# Varying an antibody Fv against an SH3 domain-containing protein

The starting design is an antibody Fv whose heavy chain (HC) and light chain (LC) both rest against the target, an SH3 domain-containing protein. All structures and binding effects described here are computed, not measured.

Target sequence: MVQGGRSEDVSNTNDTVSLQDIPEGSKVRLRSGAIAEVTANPRDGGWLFIRFLEHPDDPSKVGEDDMAFCTDVLAIV

Starting design: VH: QVQLVQSGAEVKKPGASVKVSCKAFGYTFTDYVLHWVRQAPGQGLEWVGWIYPGNGLTKYAQKFQGRVTMTRDTSISTAYMELSRLRSDDTAVYYCARLYYYDLSIMFDVWGQGTMVTVSS VL: DIQMTQSPSSVSASVGDRVTIACRASQDIEYHLNWYQQRPGKAPQLLIYAASTLQSGVPSRFSGSGSGTDFTLTINSLQPEDFATYYCQQSEHSPLTFGGGTKLEIK

Folding the sequences together gives this model.
């Protein structure tokens, strides 16, 4: 089995935002245009747990919990 | 050795509920998301949902909203998937799988052996 | 959601053959593509991640290639244990999505 490791923290150079230190309660903009609140951060750099606050393409997602992969997170807002 | 061990096969009638368990070994259960994926006979893989055992957060596929509940018991490193109001097209093998992150890659690195759930009159 | 399309849906081959299986993504997923092998009656197992990186313990007769939208899995010198169904999966964007599978059958 491949042992898990820390992702490289090369923020702003590989189309990803560094996730390790984003506090719970922070707002993030996703590549979909959605705005979400961080509900938990495992702090391994791979993903965040979020709840949608705004979703321009699918308003029915507002209030839903989900994961946002590091490749989905555009910015902290 | 990382391993996921699931409960045994179930035979159910339409309208009943089933609860499948997935016990984790060899890693810190609360650190990794578990996904549930099912496979009807002769068909592909269909995502059911995920649970994060660290705090109990869940997400379900819309097809299963209102019929599926995922829970966990961290004291015994075990996740559960309960599916209610069963119908014949819920007949499938149900798998749990660990979501793993390594070097910008996200994957299911470990799967349970599967639990056959048969729904028949 | 990103749609993953596999082709062919099935292929017949003999022990010793070389087989290539294709997977296409509905949008650019860079190299974030996994392959799983599912032997009859067994759970899927991770075979390849990051398009071309073999999981530990996977024989070198397996290889993956591609980037962007077009990916291939190649099996050189098929062995009896390789007769299985193969699934691709994109991991670039949530939610993770699987291809429909390619069943590799003995000729």
């Amino acid at each position: 089995m491949v042992q898990g490791g820390r992702s490289e923290d090369v923020s702003n150079t590989n189309d990803t935002v560094s996730l390790q230190d984003i506090p719970e309660g922070s707002k993030v903009r996703l590549r979909s245009g959605a705005i979400a609140e961080v509900t938990a951060n495992p702090r391994d750099g791979g993903w965040l747990f979020i709840r949608f606050l705004e979703h321009p393409d699918d308003p029915s997602k507002v209030g839903e919990d989900d994961m946002a992969f590091c490749t989905d997170v555009l910015a902290i807002v | 050795q990382v391993q996921l061990v699931q409960s045994g096969a179930e035979v159910k009638k339409p309208g009943a509920s089933v609860k499948v368990s997935c016990k984790a070994f060899g890693y810190t259960f609360t650190d990794y998301v578990l996904h549930w994926v099912r496979q009807a006979p002769g068909q592909g893989l269909e995502w059911v949902g995920w649970i994060y055992p660290g705090n109990g957060l869940t997400k379900y596929a819309q097809k299963f909203q209102g019929r599926v509940t995922m829970t966990r018991d961290t004291s015994i490193s075990t996740a559960y998937m309960e599916l209610s109001r069963l119908r014949s097209d819920d007949t499938a093998v149900y798998y749990c799988a660990r979501l793993y992150y390594y070097d910008l890659s996200i994957m299911f690195d470990v799967w349970g052996q599967g639990t056959m759930v048969t729904v028949s009159s | 959601d990103i749609q993953m399309t596999q082709s062919p849906s099935s292929v017949s081959a003999s022990v010793g053959d070389r087989v290539t299986i294709a997977c296409r993504a509905s949008q650019d997923i860079e190299y974030h593509l996994n392959w799983y092998q599912q032997r009859p009656g067994k759970a899927p197992q991770l075979l390849i991640y990051a398009a071309s990186t073999l999981q530990s313990g996977v024989p070198s007769r397996f290889s993956g290639s591609g980037s962007g939208t077009d990916f291939t899995l190649t099996i050189n010198s098929l062995q009896p244990e390789d007769f299985a169904t193969y699934y691709c999966q994109q991991s670039e964007h949530s939610p993770l999505t699987f291809g429909g599978g390619t069943k590799l059958e003995i000729k």

Numbering runs sequentially along each chain and follows no antibody scheme. Binder residues carry an HC or LC label; unlabelled residues belong to the target.

The site centres on four hydrophobic strand residues of the target: W47, F49, M67 and F69. HC V33, HC L99 and HC I106 gather around W47, while HC W50, HC Y52 and HC L57 cover F49. HC Y101 lies along the loop from D44 to G46, and HC K59 forms salt bridges with E64 and D66. CDR-L3 meets F69 and the helical residues T71 and D72.

Each variant is built on the best design so far, the incumbent, and compared with it.

## HC Y101F

The binder is modified through HC Y101F, and its predicted affinity holds steady. Without its hydroxyl, this CDR-H3 ring still lies against G45, G46 and W47, exchanging contact with D44 for C70. The ring seems to matter more than the hydroxyl. The starting design remains the incumbent.

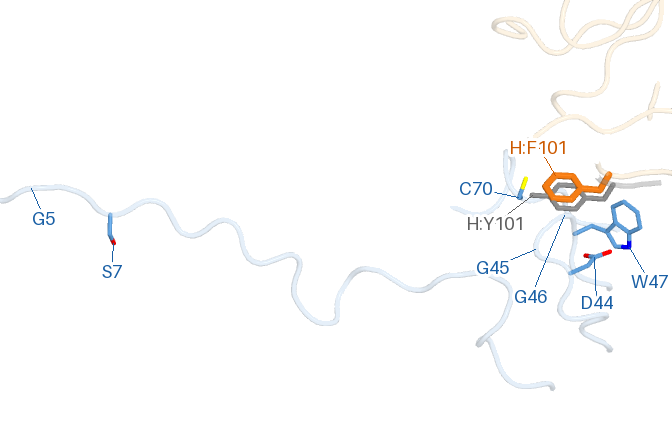
HC Y101F near target D44, G45, G46, W47 and C70, with the old side chain gray, the new one orange and the target's residues blue. Only one of the repeated predictions is pictured each time, with dashes for its possible hydrogen bonds; the description keeps to bonds found in a majority of the models.

## LC S94K

In the LC S94K variant, the modelled binding is preserved. Lysine keeps the hydrogen bond to the M67 backbone and the contact with F69, adds packing against M67, and replaces a backbone hydrogen bond to D72 with a salt bridge. The heavy chain gains some contacts and loses others, so the effects may cancel. The mutation is not kept.

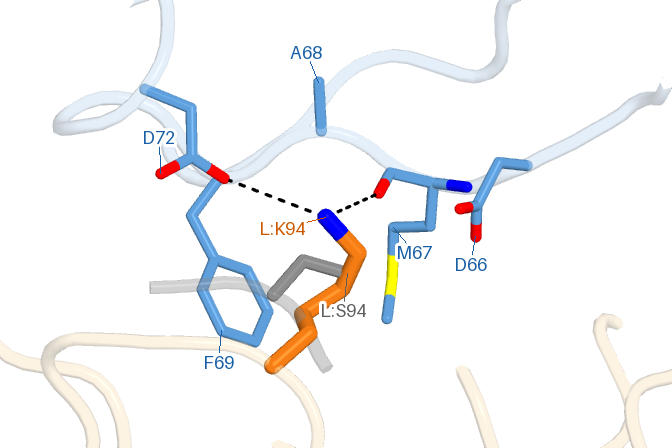
LC S94K with target M67, F69 and D72.

## HC V33T

Next to the incumbent, HC V33T is predicted to bind equally well. Threonine resembles valine in shape but is more polar. At this CDR-H1 position it stays against F49 and M67 and loses W47, while LC S94 gains a hydrogen bond to D66. Valine stays.

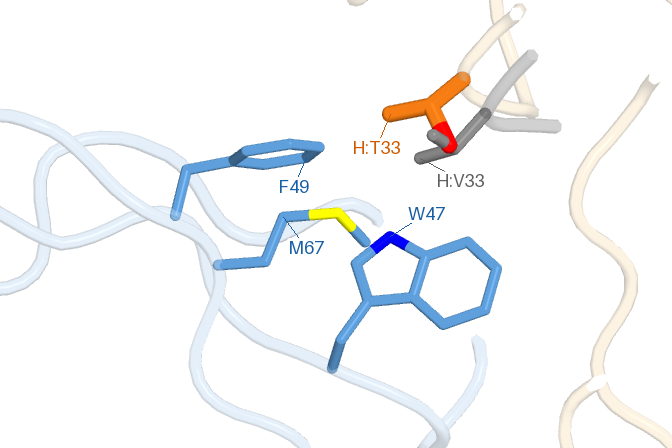
HC V33T with target W47, F49 and M67.

## LC H93S/L96V

For LC H93S/L96V, the model expects binding to rise. Both CDR-L3 side chains shrink yet keep their roles: serine hydrogen-bonds to D72 as histidine does, and valine takes over leucine's contact with F69. The contacts do not explain the gain, and neither mutation can be credited alone. The pair is carried forward.

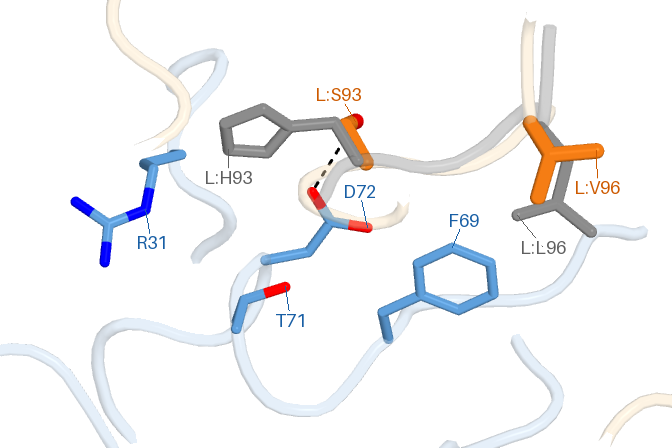
LC H93S/L96V with target R31, F69, T71 and D72.

## LC H32W

The LC H32W variant is predicted to bind better. Both rings rest on T71 from CDR-L1, but the broader indole may cover it more fully. The target's R31 also gains a backbone hydrogen bond with LC D28 and packing with LC E92. Meanwhile, LC S93 loses its hydrogen bond to D72, and LC E92 comes close to that like-charged residue. This variant becomes the incumbent.

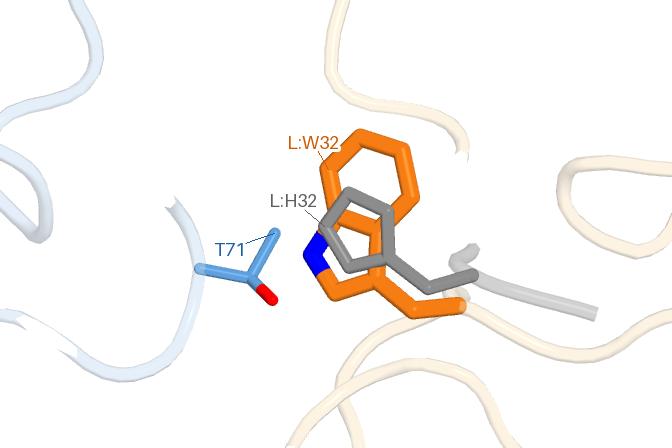
LC H32W with target T71.

## HC L99Y

With HC L99Y, predicted affinity falls. The CDR-H3 leucine touches W47, M67 and F69 in the incumbent, whereas tyrosine reaches only the latter two. The binder shifts, and HC Y101 also loses W47, suggesting that the ring is too bulky here. Leucine is retained.

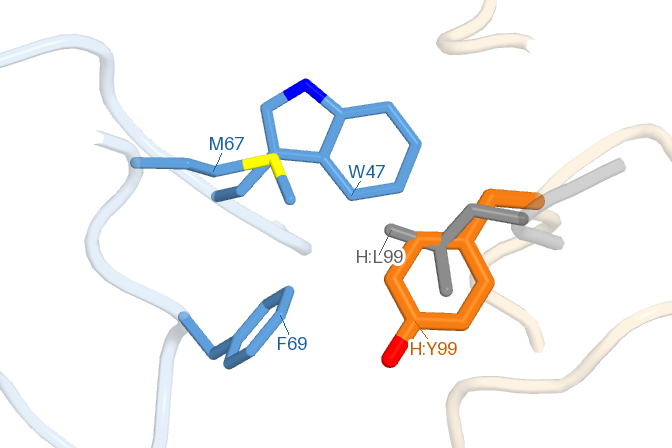
HC L99Y with target W47, M67 and F69.

## HC L104N

In the HC L104N variant, the computed interaction weakens. This CDR-H3 leucine only grazes C70 and T71, and asparagine makes no lasting contact. LC D28 loses its hydrogen bond to R31 and LC E92 its packing there, so the cost may be partly indirect. The incumbent stands.

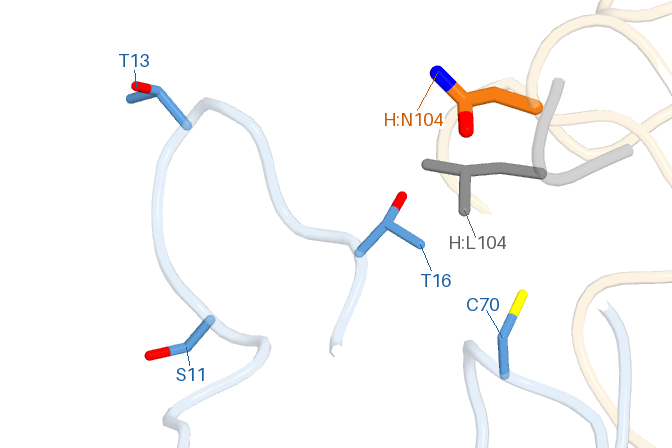
HC L104N with target S11, T13, T16 and C70.

## HC I106L

Compared with the incumbent, HC I106L is predicted to bind worse. Both isomers contact W47 and F69 from CDR-H3, but with leucine, HC Y101 loses its hold on W47. Moving a side-chain branch may be enough to disturb the neighbouring packing. Isoleucine stays.

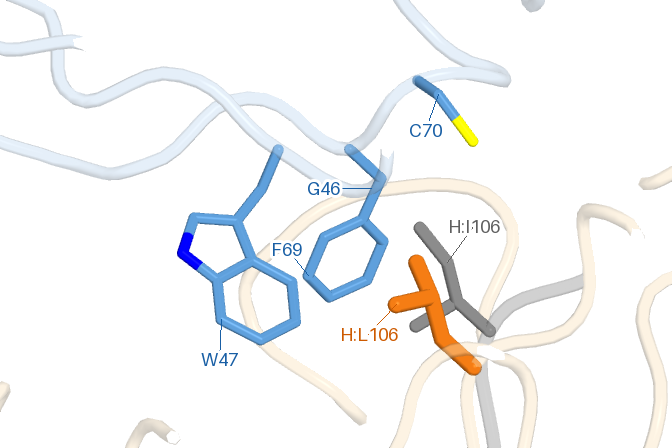
HC I106L with target G46, W47, F69 and C70.

## HC D31K/D103Q

For HC D31K/D103Q, the model expects binding to fall. Removing negative charge might seem to suit an acidic target, but the CDR-H1 lysine merely brushes P42 and D44, much as aspartate brushes D44. HC position 103 in CDR-H3 has no stable contact either way. Lost light-chain hydrogen bonds to R31 and D66 may contribute, though neither mutation can be singled out. Both are dropped.

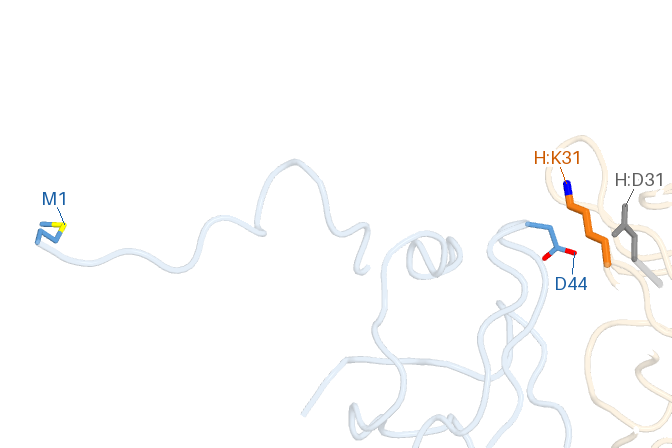
HC D31K with target M1 and D44.

## HC Y32L

The HC Y32L variant binds better in the prediction. Tyrosine at this CDR-H1 position has no consistent target contact, whereas leucine settles against W47. The gain plausibly comes from extra nonpolar packing on that central indole. This is the new incumbent.

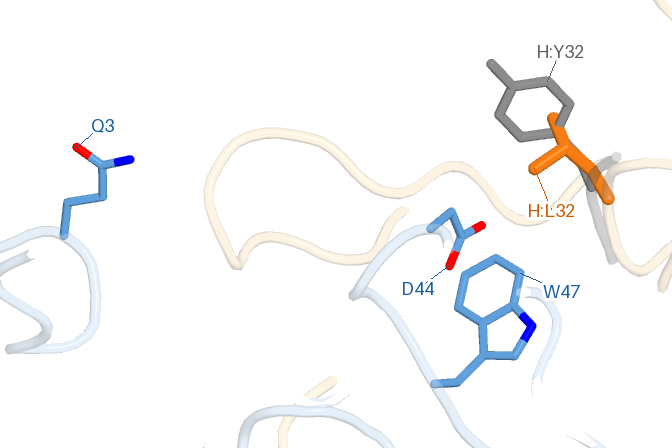
HC Y32L with target Q3, D44 and W47.

## LC E92F

When the binder carries LC E92F, its predicted affinity falls. The CDR-L3 glutamate forms a salt bridge with R31, although it also sits near the negative D72. Phenylalanine keeps the packing on R31 and the backbone hydrogen bond to T71, but cannot pair charges, and the pose moves. The salt bridge appears to outweigh the repulsion. Glutamate stays.

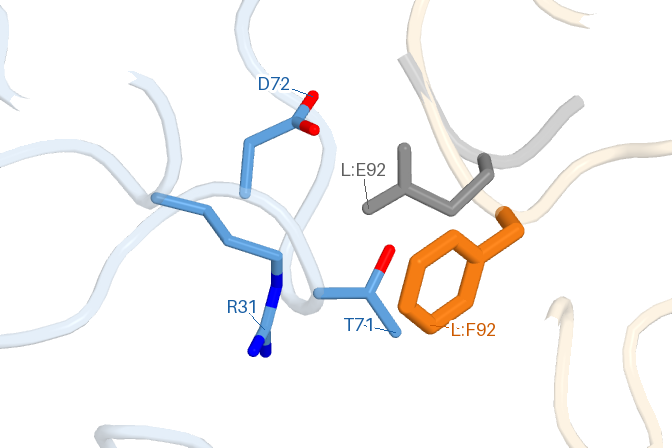
LC E92F with target R31, T71 and D72.

## HC L104G/LC S94N

In the HC L104G/LC S94N variant, the modelled interaction weakens. Glycine trades leucine's faint touch on C70 and T71 for a backbone hydrogen bond to R6. Asparagine keeps serine's contacts with D66, M67 and F69 and adds backbone-mediated bonds with M67 and D72. However, LC W32 loses T71 and LC D28 loses R31, which may outweigh the new bonds. Neither mutation is kept.

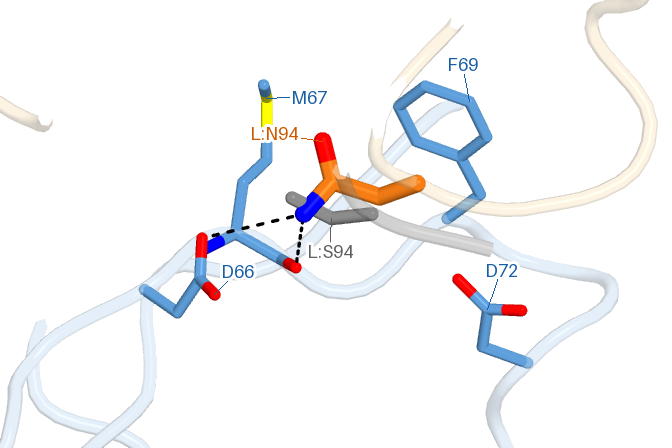
LC S94N with target D66, M67, F69 and D72.

## HC L99V/I106Y

Next to the incumbent, HC L99V/I106Y is predicted to bind far worse. Both original side chains press on W47 and F69. The variant cannot be placed reliably on the target, so its contacts are unknown. Shrinking one central residue while enlarging another may spoil the fit, and the pair is discarded.

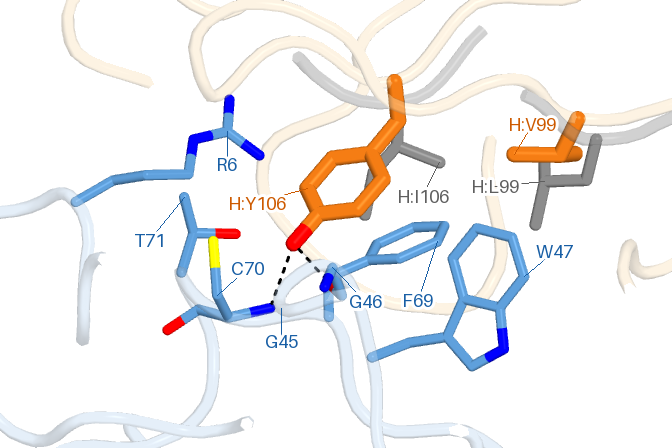
HC L99V/I106Y with target G46, W47, F69 and C70.

## LC E92Y

For LC E92Y, the model expects binding to fall. Like phenylalanine, tyrosine lies against R31 and T71 and keeps the backbone hydrogen bond, but gives up the salt bridge as the binder shifts. This reinforces the inference that the charge matters. The incumbent is unchanged.

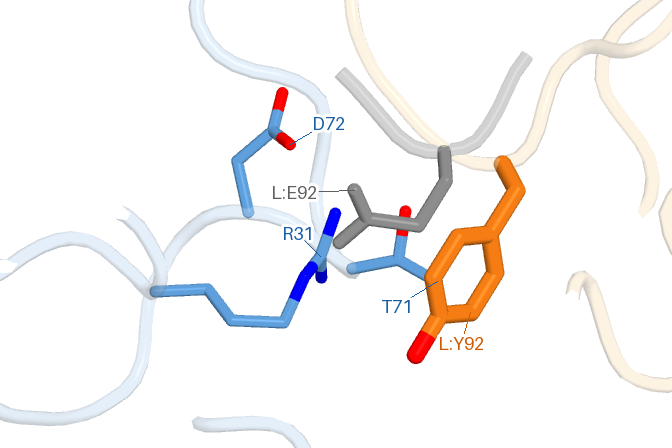
LC E92Y with target R31, T71 and D72.

## LC S52F

The LC S52F variant is expected to bind about equally well. Neither side chain engages the target steadily from this CDR-L2 position, so the added ring presumably has nothing to grip. Serine stays.

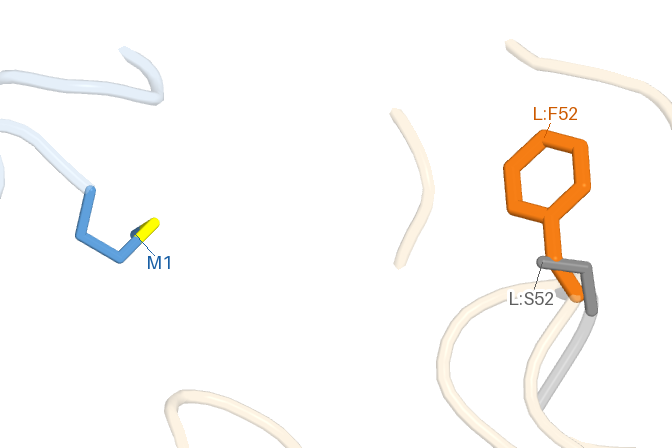
LC S52F with target M1.

## HC N55F/LC D28Y

With HC N55F/LC D28Y, predicted affinity holds steady. In CDR-H2, phenylalanine turns a glancing contact with A40 into packing, while in CDR-L1 the backbone hydrogen bond to R31 disappears. The pose changes, and HC L57 no longer packs against D65, nor LC E92 against R31. Gains and losses may balance, and the pair is not adopted.

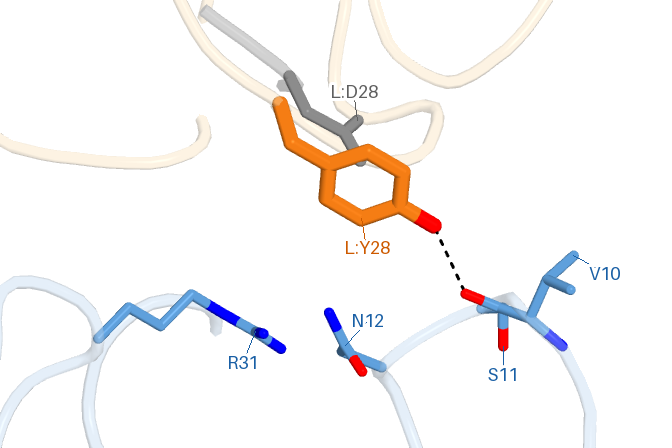
LC D28Y with target V10, S11, N12 and R31.

## HC L99Y/LC Y31F

In the HC L99Y/LC Y31F variant, the computed interaction weakens greatly. Tyrosine at HC position 99 again loses W47, and LC S94 loses its packing on M67. LC position 31 in CDR-L1 has no steady contact before or after. HC L99Y probably contributes, given its effect alone on an earlier incumbent, but the contacts do not explain the larger drop. The incumbent stands.

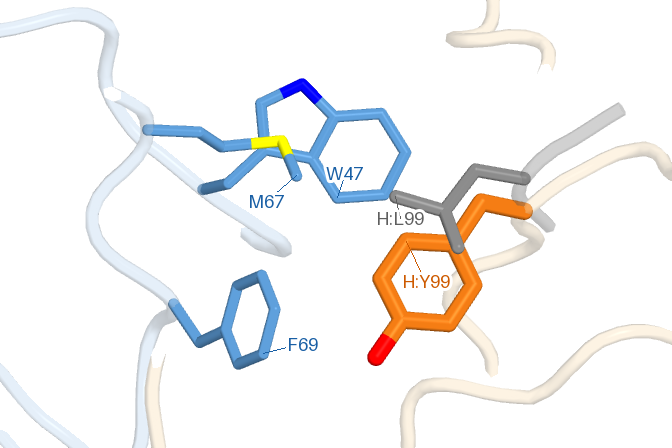
HC L99Y with target W47, M67 and F69.

## The resulting design and what the target wants

The best design overall combines HC Y32L with LC H32W/H93S/L96V. It is predicted to bind far better than the start, with moderate confidence in the modelled interface.

Final design: VH: QVQLVQSGAEVKKPGASVKVSCKAFGYTFTDLVLHWVRQAPGQGLEWVGWIYPGNGLTKYAQKFQGRVTMTRDTSISTAYMELSRLRSDDTAVYYCARLYYYDLSIMFDVWGQGTMVTVSS VL: DIQMTQSPSSVSASVGDRVTIACRASQDIEYWLNWYQQRPGKAPQLLIYAASTLQSGVPSRFSGSGSGTDFTLTINSLQPEDFATYYCQQSESSPVTFGGGTKLEIK

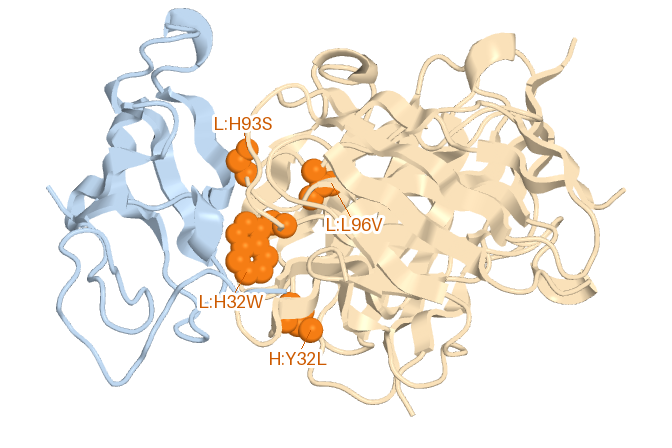
The whole final complex, with the target pale blue, the binder pale orange and the side chains that differ from the start as orange spheres.

The predictions favor closely fitted aliphatic side chains around target W47, M67 and F69: leucine at HC positions 32 and 99, and isoleucine at HC position 106. Beside them, HC position 101 accepts tyrosine or phenylalanine, and HC position 33 valine or threonine. The CDR-H2 cover over F49 and the salt bridge from HC K59 to E64 persist, though no variant tests them.

On the light chain, the predictions favor tryptophan at LC position 32 against T71, glutamate at LC position 92 opposite R31, and the compact pair LC S93 and LC V96 by D72 and F69.

They argue against tyrosine at HC position 99, leucine at HC position 106, phenylalanine or tyrosine at LC position 92, and asparagine in place of HC L104. At the rim, added aromatic rings bring no predicted benefit, and removing negative charge through HC D31K/D103Q is disfavored despite the target's acidity.